Biochemist: The target is a DinB family protein from a Dehalococcoidia bacterium.

Target sequence: MNGEAALYFAVLRRSVEHLLRTLDGIDSEGLNWHPPVKRANSLYVLTAHTLANIERNVLHHFGGQAYDWYREEEFAARGEDSESLQEQWAQLEPKLLALLDSATAADLDSLYEHPSMGQVQGRAVLMRAVTHAREHLGQAQLTRDWWDAQANR

Starting minibinder: MSDAENQSYRAFARLVSDLAAEGDFDEDDLSLYEDLAKALIQIAKDVTDPSIRAQIRDAAYELYEKLKPVDPEVAEALKEAYELFSEQ

Predicted starting complex, target first:
């Protein structure tokens, strides 16, 4: 595996695993709770959107794989439990590894068309997913701590 | 270096700085820092912007010092990265 690509995979994996860890032991109310601040997202939304963002940027935009945009209508603002999110990651992780294991320096240096960034290097597409995952992880950690503080009153 | 390349490496340098600042090394996470050292050594010749190089250099040194009591071999790889980014 190219050393730069290996780093991106390692950071994505750690970020998602830590994100899923914020869901440990949470019930449905906590999972779908929105902090009482403007535009705050629930743990469910933060996790589901992070997984979707990784699939879209890494597998689709960088890897050229098909992406089911109609499936995003199934990402409701609520989820019944965290198990579906863990399963989504279990299916996504090996695809990310396979793709990034095959990535070359030329793939990282090449220019890709991205709907919001325009023409950018492959590494910029991968970094978009990395940055998004890390930002959402920070939000999820705060959201879980906030929920726990309220629950343990 | 093109505007696109600068943007990419600036984001990369920010990531490296954030990883250095996080500080608390879980024993199971050390392979990430080995991957980081390998990535830095691989790209050192490609990153030519002095401010980006300086940011990565400083982060690599911080990681080296923090990792030295935890995993000296990974720490030495980060020291090698620090030295490469200290070159012009």
């Amino acid at each position: 595996m190219n050393g730069e690509a290996a780093l991106y995979f390692a950071v994505l994996r750690r970020s998602v695993e830590h994100l899923l860890r914020t869901l440990d032991g949470i019930d449905s109310e906590g999972l779908n709770w929105h902090p009482p601040v403007k535009r705050a997202n629930s743990l469910y939304v933060l996790t589901a959107h992070t997984l979707a963002n990784i699939e879209r940027n890494v597998l689709h935009h960088f890897g050229g794989q098909a992406y089911d945009w109609y499936r995003e209508e199934e990402f409701a603002a609520r989820g019944e439990d965290s198990e579906s999110l863990q399963e989504q990651w279990a299916q996504l992780e090996p695809k990310l590894l396979a793709l990034l294991d095959s990535a070359t320096a030329a793939d990282l240096d090449s220019l890709y068309e991205h709907p919001s960034m325009g023409q950018v290097q492959g590494r910029a597409v991968l970094m978009r997913a990395v940055t998004h995952a890390r930002e959402h992880l920070g939000q999820a950690q705060l959201t879980r701590d906030w929920w726990d503080a309220q629950a343990n009153r | 270096m093109s505007d696109a390349e600068n943007q990419s490496y600036r984001a990369f340098a920010r990531l490296v700085s954030d990883l250095a600042a996080e500080g608390d090394f879980d024993e199971d996470d050390l392979s990430l820092y080995e991957d980081l050292a390998k990535a830095l050594i691989q790209i050192a010749k490609d990153v030519t912007d002095p401010s980006i190089r300086a940011q990565i250099r400083d982060a690599a040194y911080e990681l080296y010092e923090k990792l030295k009591p935890v995993d000296p071999e990974v720490a030495e790889a980060l020291k090698e990265a620090y030295e490469l980014f200290s070159e012009q």

Structural biologist: The structures here are computed, so every effect on binding is a prediction rather than a measurement.

Biochemist: The first step makes two swaps in the binder's first helix, E5I and F12Q. What do the original residues touch?

Structural biologist: Glu5 grazes the target's Gln121, while Phe12 rests against its Leu7 and Tyr8. Predicted affinity decreases sharply. Ile5 stays peripheral, and Gln12 hydrogen-bonds to target Tyr8. Losing the ring's nonpolar packing is the likelier cause, though the swaps aren't separated.

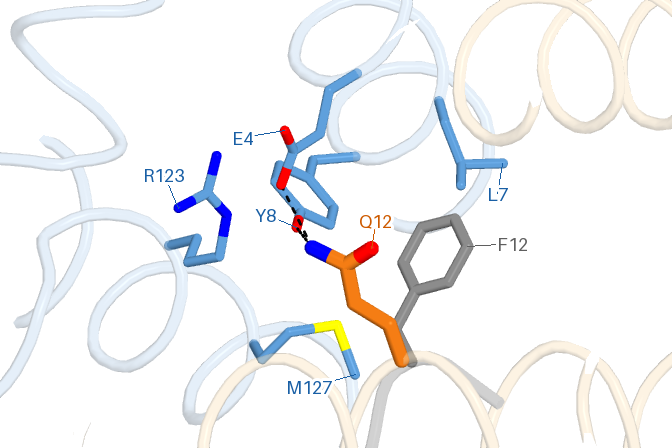
F12Q near target Leu7, Tyr8 and Met127, with the old side chain gray, the new one orange and target residues blue. Only one of the repeated predictions is pictured each time, with dashes for its possible hydrogen bonds; the text goes by what most predictions agree on, which may be fewer bonds.

Biochemist: What about E22Q with L36F?

Structural biologist: The binder's loop residue Glu22 forms salt bridges with target Arg14 and Arg134, and Leu36, in its second helix, lies against target Leu7. The pair is computed to be highly unfavorable. No reliable binding arrangement emerges, so lost charge and added bulk are only suspects.

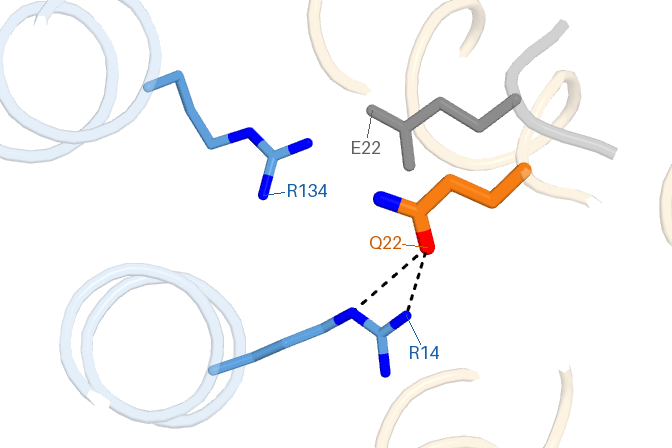
E22Q with target Arg14 and Arg134.

Biochemist: And E5A alone?

Structural biologist: Again, Glu5 only brushes target Gln121. Predicted affinity is higher, making this the reference. Ala5 is just as marginal, but binder Ala11 and Phe12 now meet target Met127, while binder Leu15 leaves it. Alanine may steady the helix; its own contacts don't explain the gain.

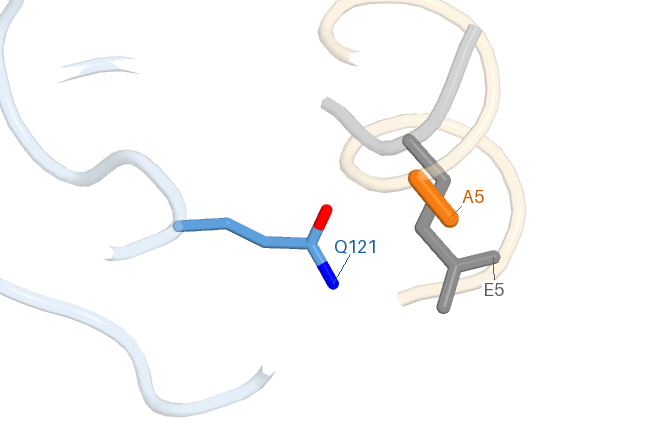
E5A beside target Gln121.

Biochemist: With Ala5 carried forward, what does L36I do?

Structural biologist: Leu36 sits against target Leu7. The modelled interface deteriorates badly. Ile36 still reaches Leu7, although binder Asp35 loses its packing with target Ala6. Isoleucine branches closer to the backbone, so I suspect shape matters here beyond hydrophobicity.

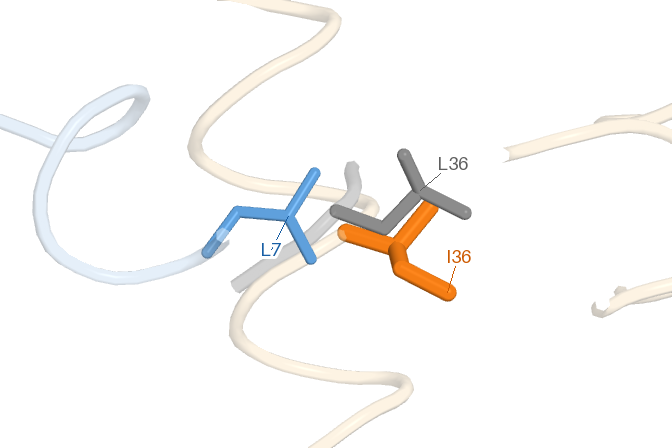
L36I beside target Leu7.

Biochemist: Next come A4L and A11L, both in the first helix.

Structural biologist: Ala4 skims target Leu111 and Gln121, and Ala11 contacts target Met127. Predicted affinity increases, and both swaps join the reference. Leu4 settles onto Leu111, Leu11 keeps the Met127 contact, and binder Leu15 gains target Tyr8. The larger side chains probably cover more nonpolar surface, but neither can be credited alone.

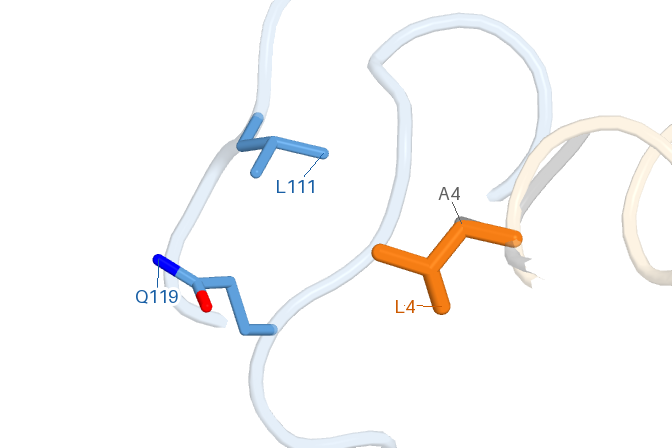
A4L with target Leu111 and Gln119.

Biochemist: How does L15Q compare with that reference?

Structural biologist: Leu15 nestles against target Tyr8 and Val130. The swap is computed to be unfavorable. Gln15 turns to the target's Met127 and hydrogen-bonds with its Thr131 and Arg134. Those bonds apparently don't repay the lost hydrophobic contacts and the cost of taking an amide out of water.

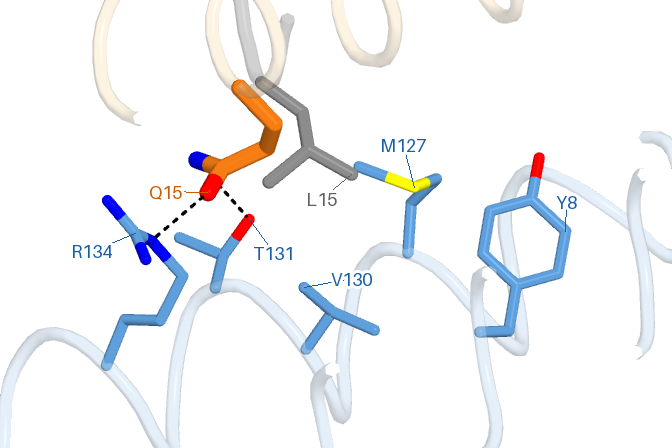
L15Q among target Tyr8, Met127, Val130, Thr131 and Arg134.

Biochemist: Then L11E together with A39Y?

Structural biologist: Leu11 covers target Met127, and Ala39, in the second helix, abuts target Leu7. Predicted affinity is much lower. Glu11 hardly reaches Met127, while Tyr39 contacts Leu7 and hydrogen-bonds to target Glu4. Binder Leu4 and Ser8 lose their hold too. Either the charge or the large ring could be shifting the binder.

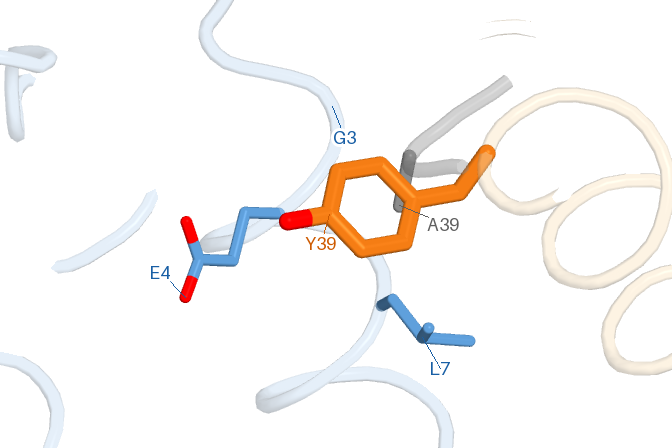
A39Y with target Gly3, Glu4 and Leu7.

Biochemist: What happens with L19Q?

Structural biologist: Leu19, in the first helix, lightly touches target Leu7, Val11, Arg14 and Arg134. The modelled interface deteriorates severely. Gln19 keeps only faint contact with Val11 and Arg134. So small a contact change explains little; leucine may also support the binder's own fold.

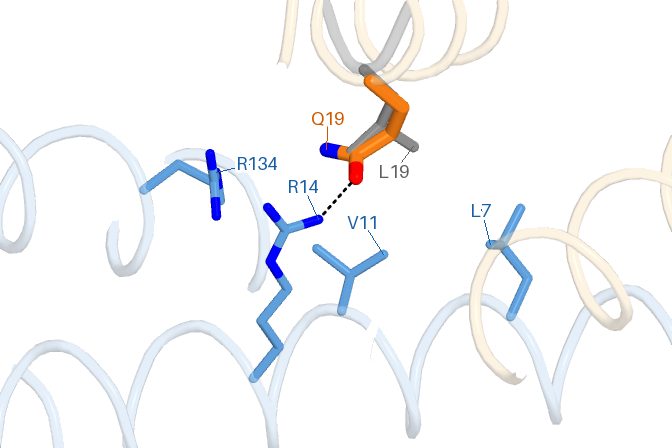
L19Q among target Leu7, Val11, Arg14 and Arg134.

Biochemist: And D18H paired with L36F?

Structural biologist: Asp18, in the first helix, just reaches target Arg134, and Leu36 leans on target Leu7. Predicted affinity decreases steeply, and the complex can't be placed with confidence. L36F is common to both such cases, which casts suspicion on it without clearing His18.

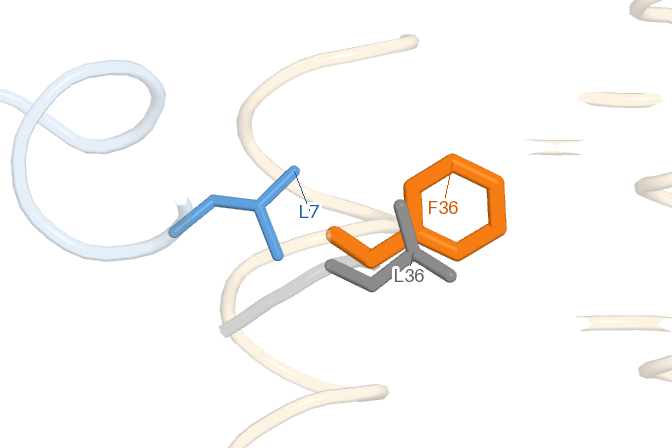
L36F beside target Leu7.

Biochemist: Back at position 19, what about L19Y?

Structural biologist: Leu19 has those light contacts around target Val11 and the arginines. Tyrosine is computed to be strongly unfavorable. It presses against target Val11, Arg14 and Arg134 and hydrogen-bonds to the last, but binder Leu15 loses target Tyr8. As with glutamine, the space may simply suit leucine's shape and nonpolar character better.

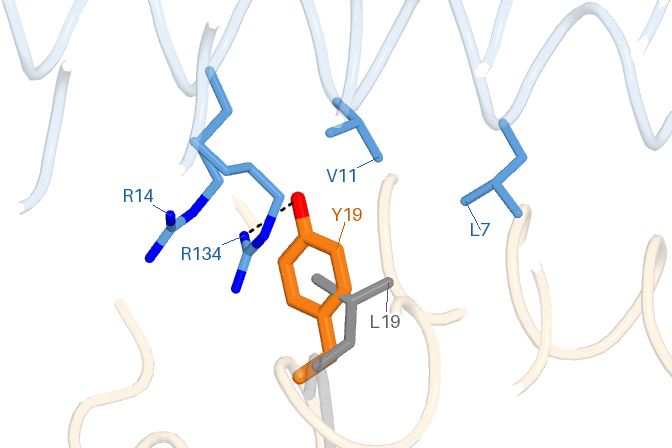
L19Y among target Leu7, Val11, Arg14 and Arg134.

Biochemist: Now the lysine swaps L11K and L19K.

Structural biologist: Leu11 lies on target Met127, and Leu19 borders the target's arginines. Predicted affinity is far lower. Lys11 still contacts Met127, but Lys19 brings positive charge near target Arg134. Binder Glu22 loses its bridge to target Arg14, and Leu15 again leaves target Tyr8. Repulsion plausibly contributes, on top of removing Leu19.

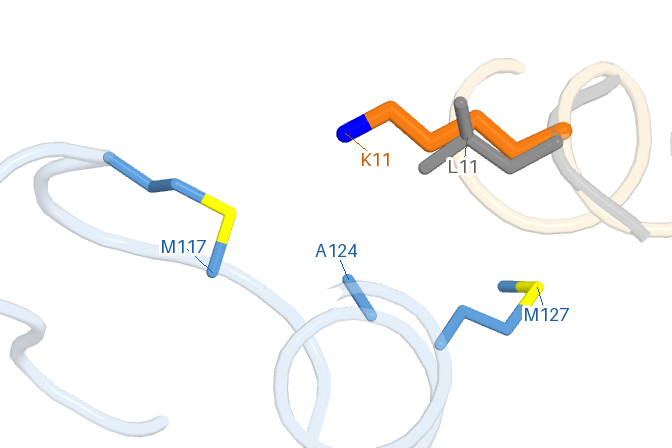
L11K with target Met117, Ala124 and Met127.

Biochemist: How do L4I and A5M fare?

Structural biologist: Leu4 rests on target Leu111, with Ala5 at the fringe of target Gln121. Predicted affinity is essentially unchanged, so the reference stays. Ile4 contacts both Leu111 and Gln121, and Met5 remains peripheral. This edge seems tolerant of different nonpolar shapes.

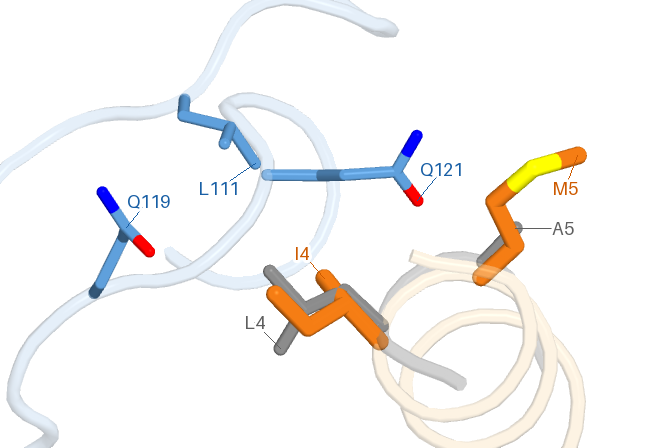
L4I and A5M with target Leu111, Gln119 and Gln121.

Biochemist: What of E22R with L36F?

Structural biologist: Glu22 bridges target Arg14 and Arg134, while Leu36 meets target Leu7. The modelled interface deteriorates. Arg22 faces the like charge of Arg134, and Phe36 scarcely contacts Leu7, although binder Asp18 now pairs with Arg134. Either swap could be costly, and the contacts don't show why this loss is milder than with E22Q and L36F.

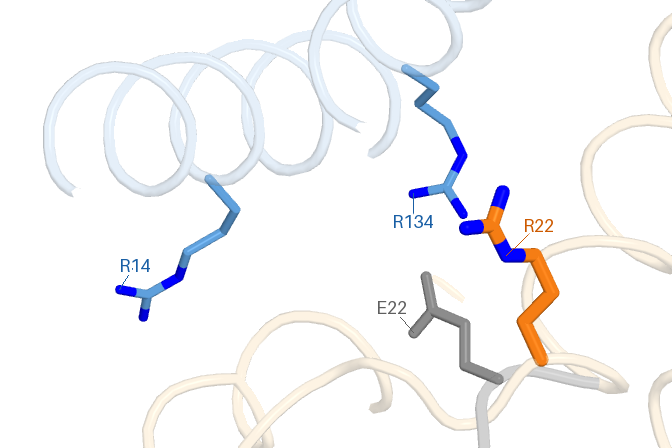
E22R with target Arg14 and Arg134.

Biochemist: And D35S, in the second helix?

Structural biologist: Asp35 skirts target Gly3, Ala6, Leu7 and Ala10. The swap is computed to be about neutral and isn't kept. Ser35 fits against Leu7. With no salt bridge to lose, the acid appears dispensable.

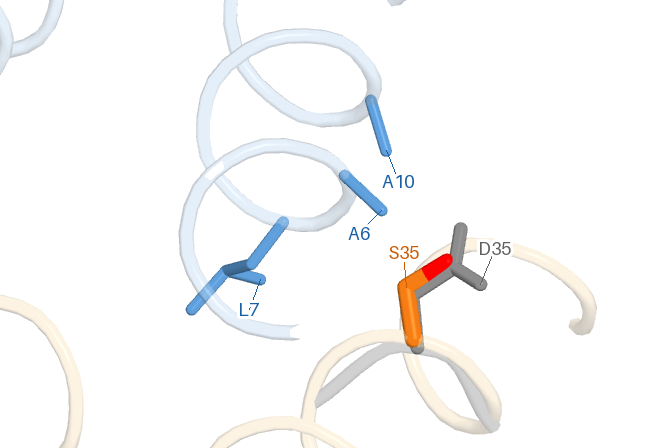
D35S with target Ala6, Leu7 and Ala10.

Biochemist: What does Y9E do in the first helix?

Structural biologist: Tyr9 lies against target Arg123. Predicted affinity decreases. Glu9 makes no lasting contact with the target, despite the opposite charge nearby. The ring's broad face presumably suits this arginine better than an acid that fails to pair with it.

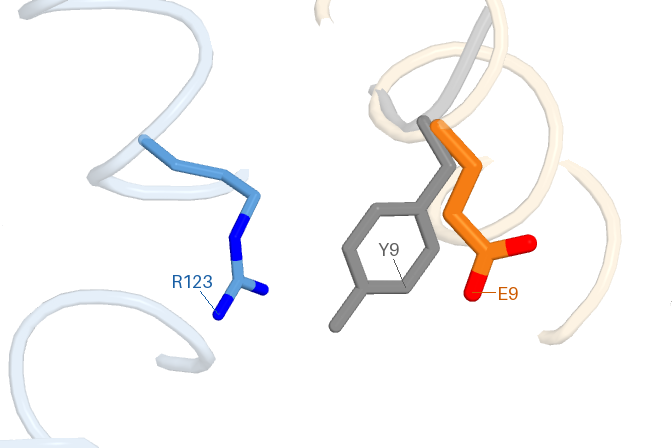
Y9E beside target Arg123.

Biochemist: Take L11S with Y33E.

Structural biologist: Leu11 covers target Met127, and Tyr33, in the second helix, now only brushes target Arg14. Together they are computed to be unfavorable. Ser11 nearly loses Met127, and binder Phe12 leaves it. Glu33 forms a salt bridge with Arg14, but binder Glu22 gives up its own. The likely result is thinner packing with one bridge merely traded for another.

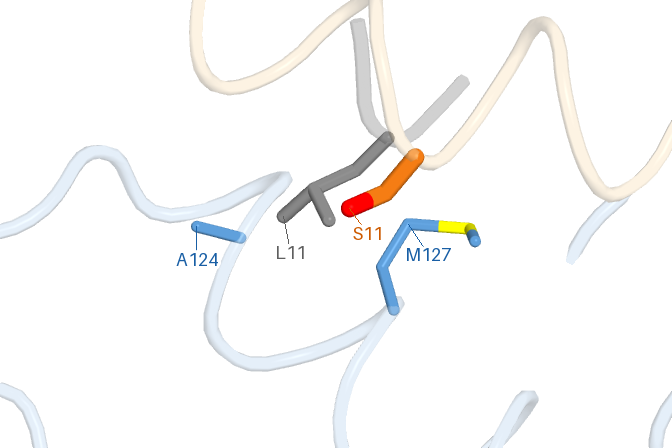
L11S with target Ala124 and Met127.

Biochemist: And S8R?

Structural biologist: Ser8, in the first helix, hydrogen-bonds to target Gln121 and tucks against target Arg123. Predicted affinity is much lower. Arg8 pairs with target Glu4 but sits close to the positive Arg123, and the Gln121 bond disappears. Binder Leu4, Tyr9 and Phe12 each lose packing, suggesting that the long, charged side chain displaces the helix.

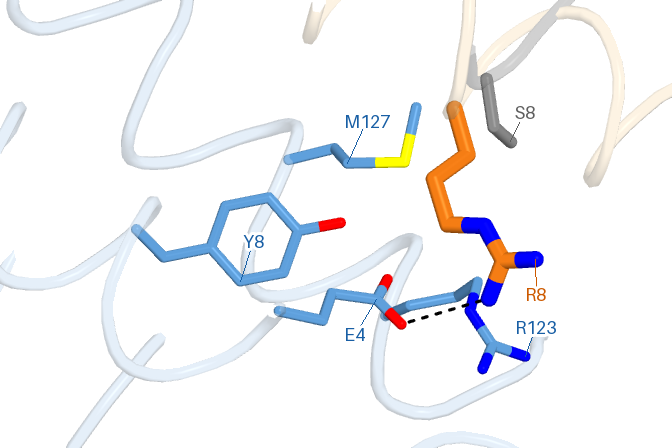
S8R with target Glu4, Tyr8, Arg123 and Met127, the old binder overlaid on the new pose.

Biochemist: Which design comes out best overall?

Structural biologist: The one carrying A4L, E5A and A11L. Its predicted affinity is higher than the starting binder's, and its interface is modelled with confidence.

Final sequence: MSDLANQSYRLFARLVSDLAAEGDFDEDDLSLYEDLAKALIQIAKDVTDPSIRAQIRDAAYELYEKLKPVDPEVAEALKEAYELFSEQ

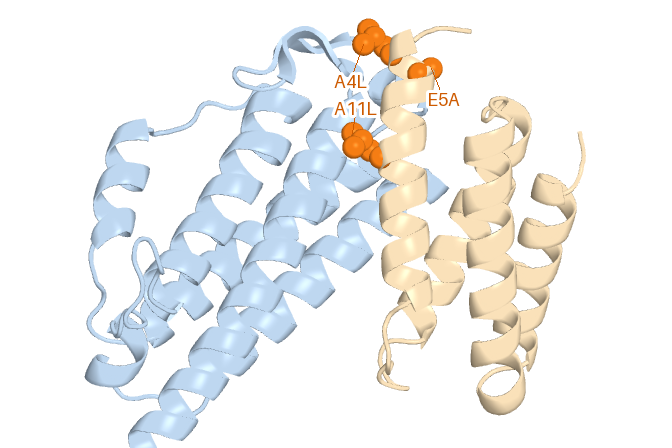
The whole final complex, with the target pale blue, the binder pale orange and side chains that differ from the start as orange spheres.

Biochemist: So what does this target want from a binder?

Structural biologist: The predictions favor a well-fitted nonpolar surface with a few polar anchors. On the binder's first helix, that means leucine or a similar residue at 4 for target Leu111, and Leu11, Phe12 and Leu15 across target Leu7, Tyr8, Met127 and Val130. Small, polar Ser8 and aromatic Tyr9 suit target Gln121 and Arg123. At 5, alanine is preferred to glutamate, and Leu19 is worth keeping despite its light contacts.

In the loop, acidic Glu22 complements target Arg14 and Arg134, though it is never swapped alone. On the second helix, Leu36 and Ala39 meet target Leu7, with isoleucine a poor substitute at 36, and position 35 accepts serine. Binder Leu32, against target Ala10, Val11 and Arg14, and binder Gln42, hydrogen-bonded to target Asn2 and the Gly3 backbone, also contribute contacts but go untested.

The predictions argue against positive charges near the target's arginines, bulky rings at binder position 19 and probably 36, and giving up nonpolar packing for a new hydrogen bond or salt bridge.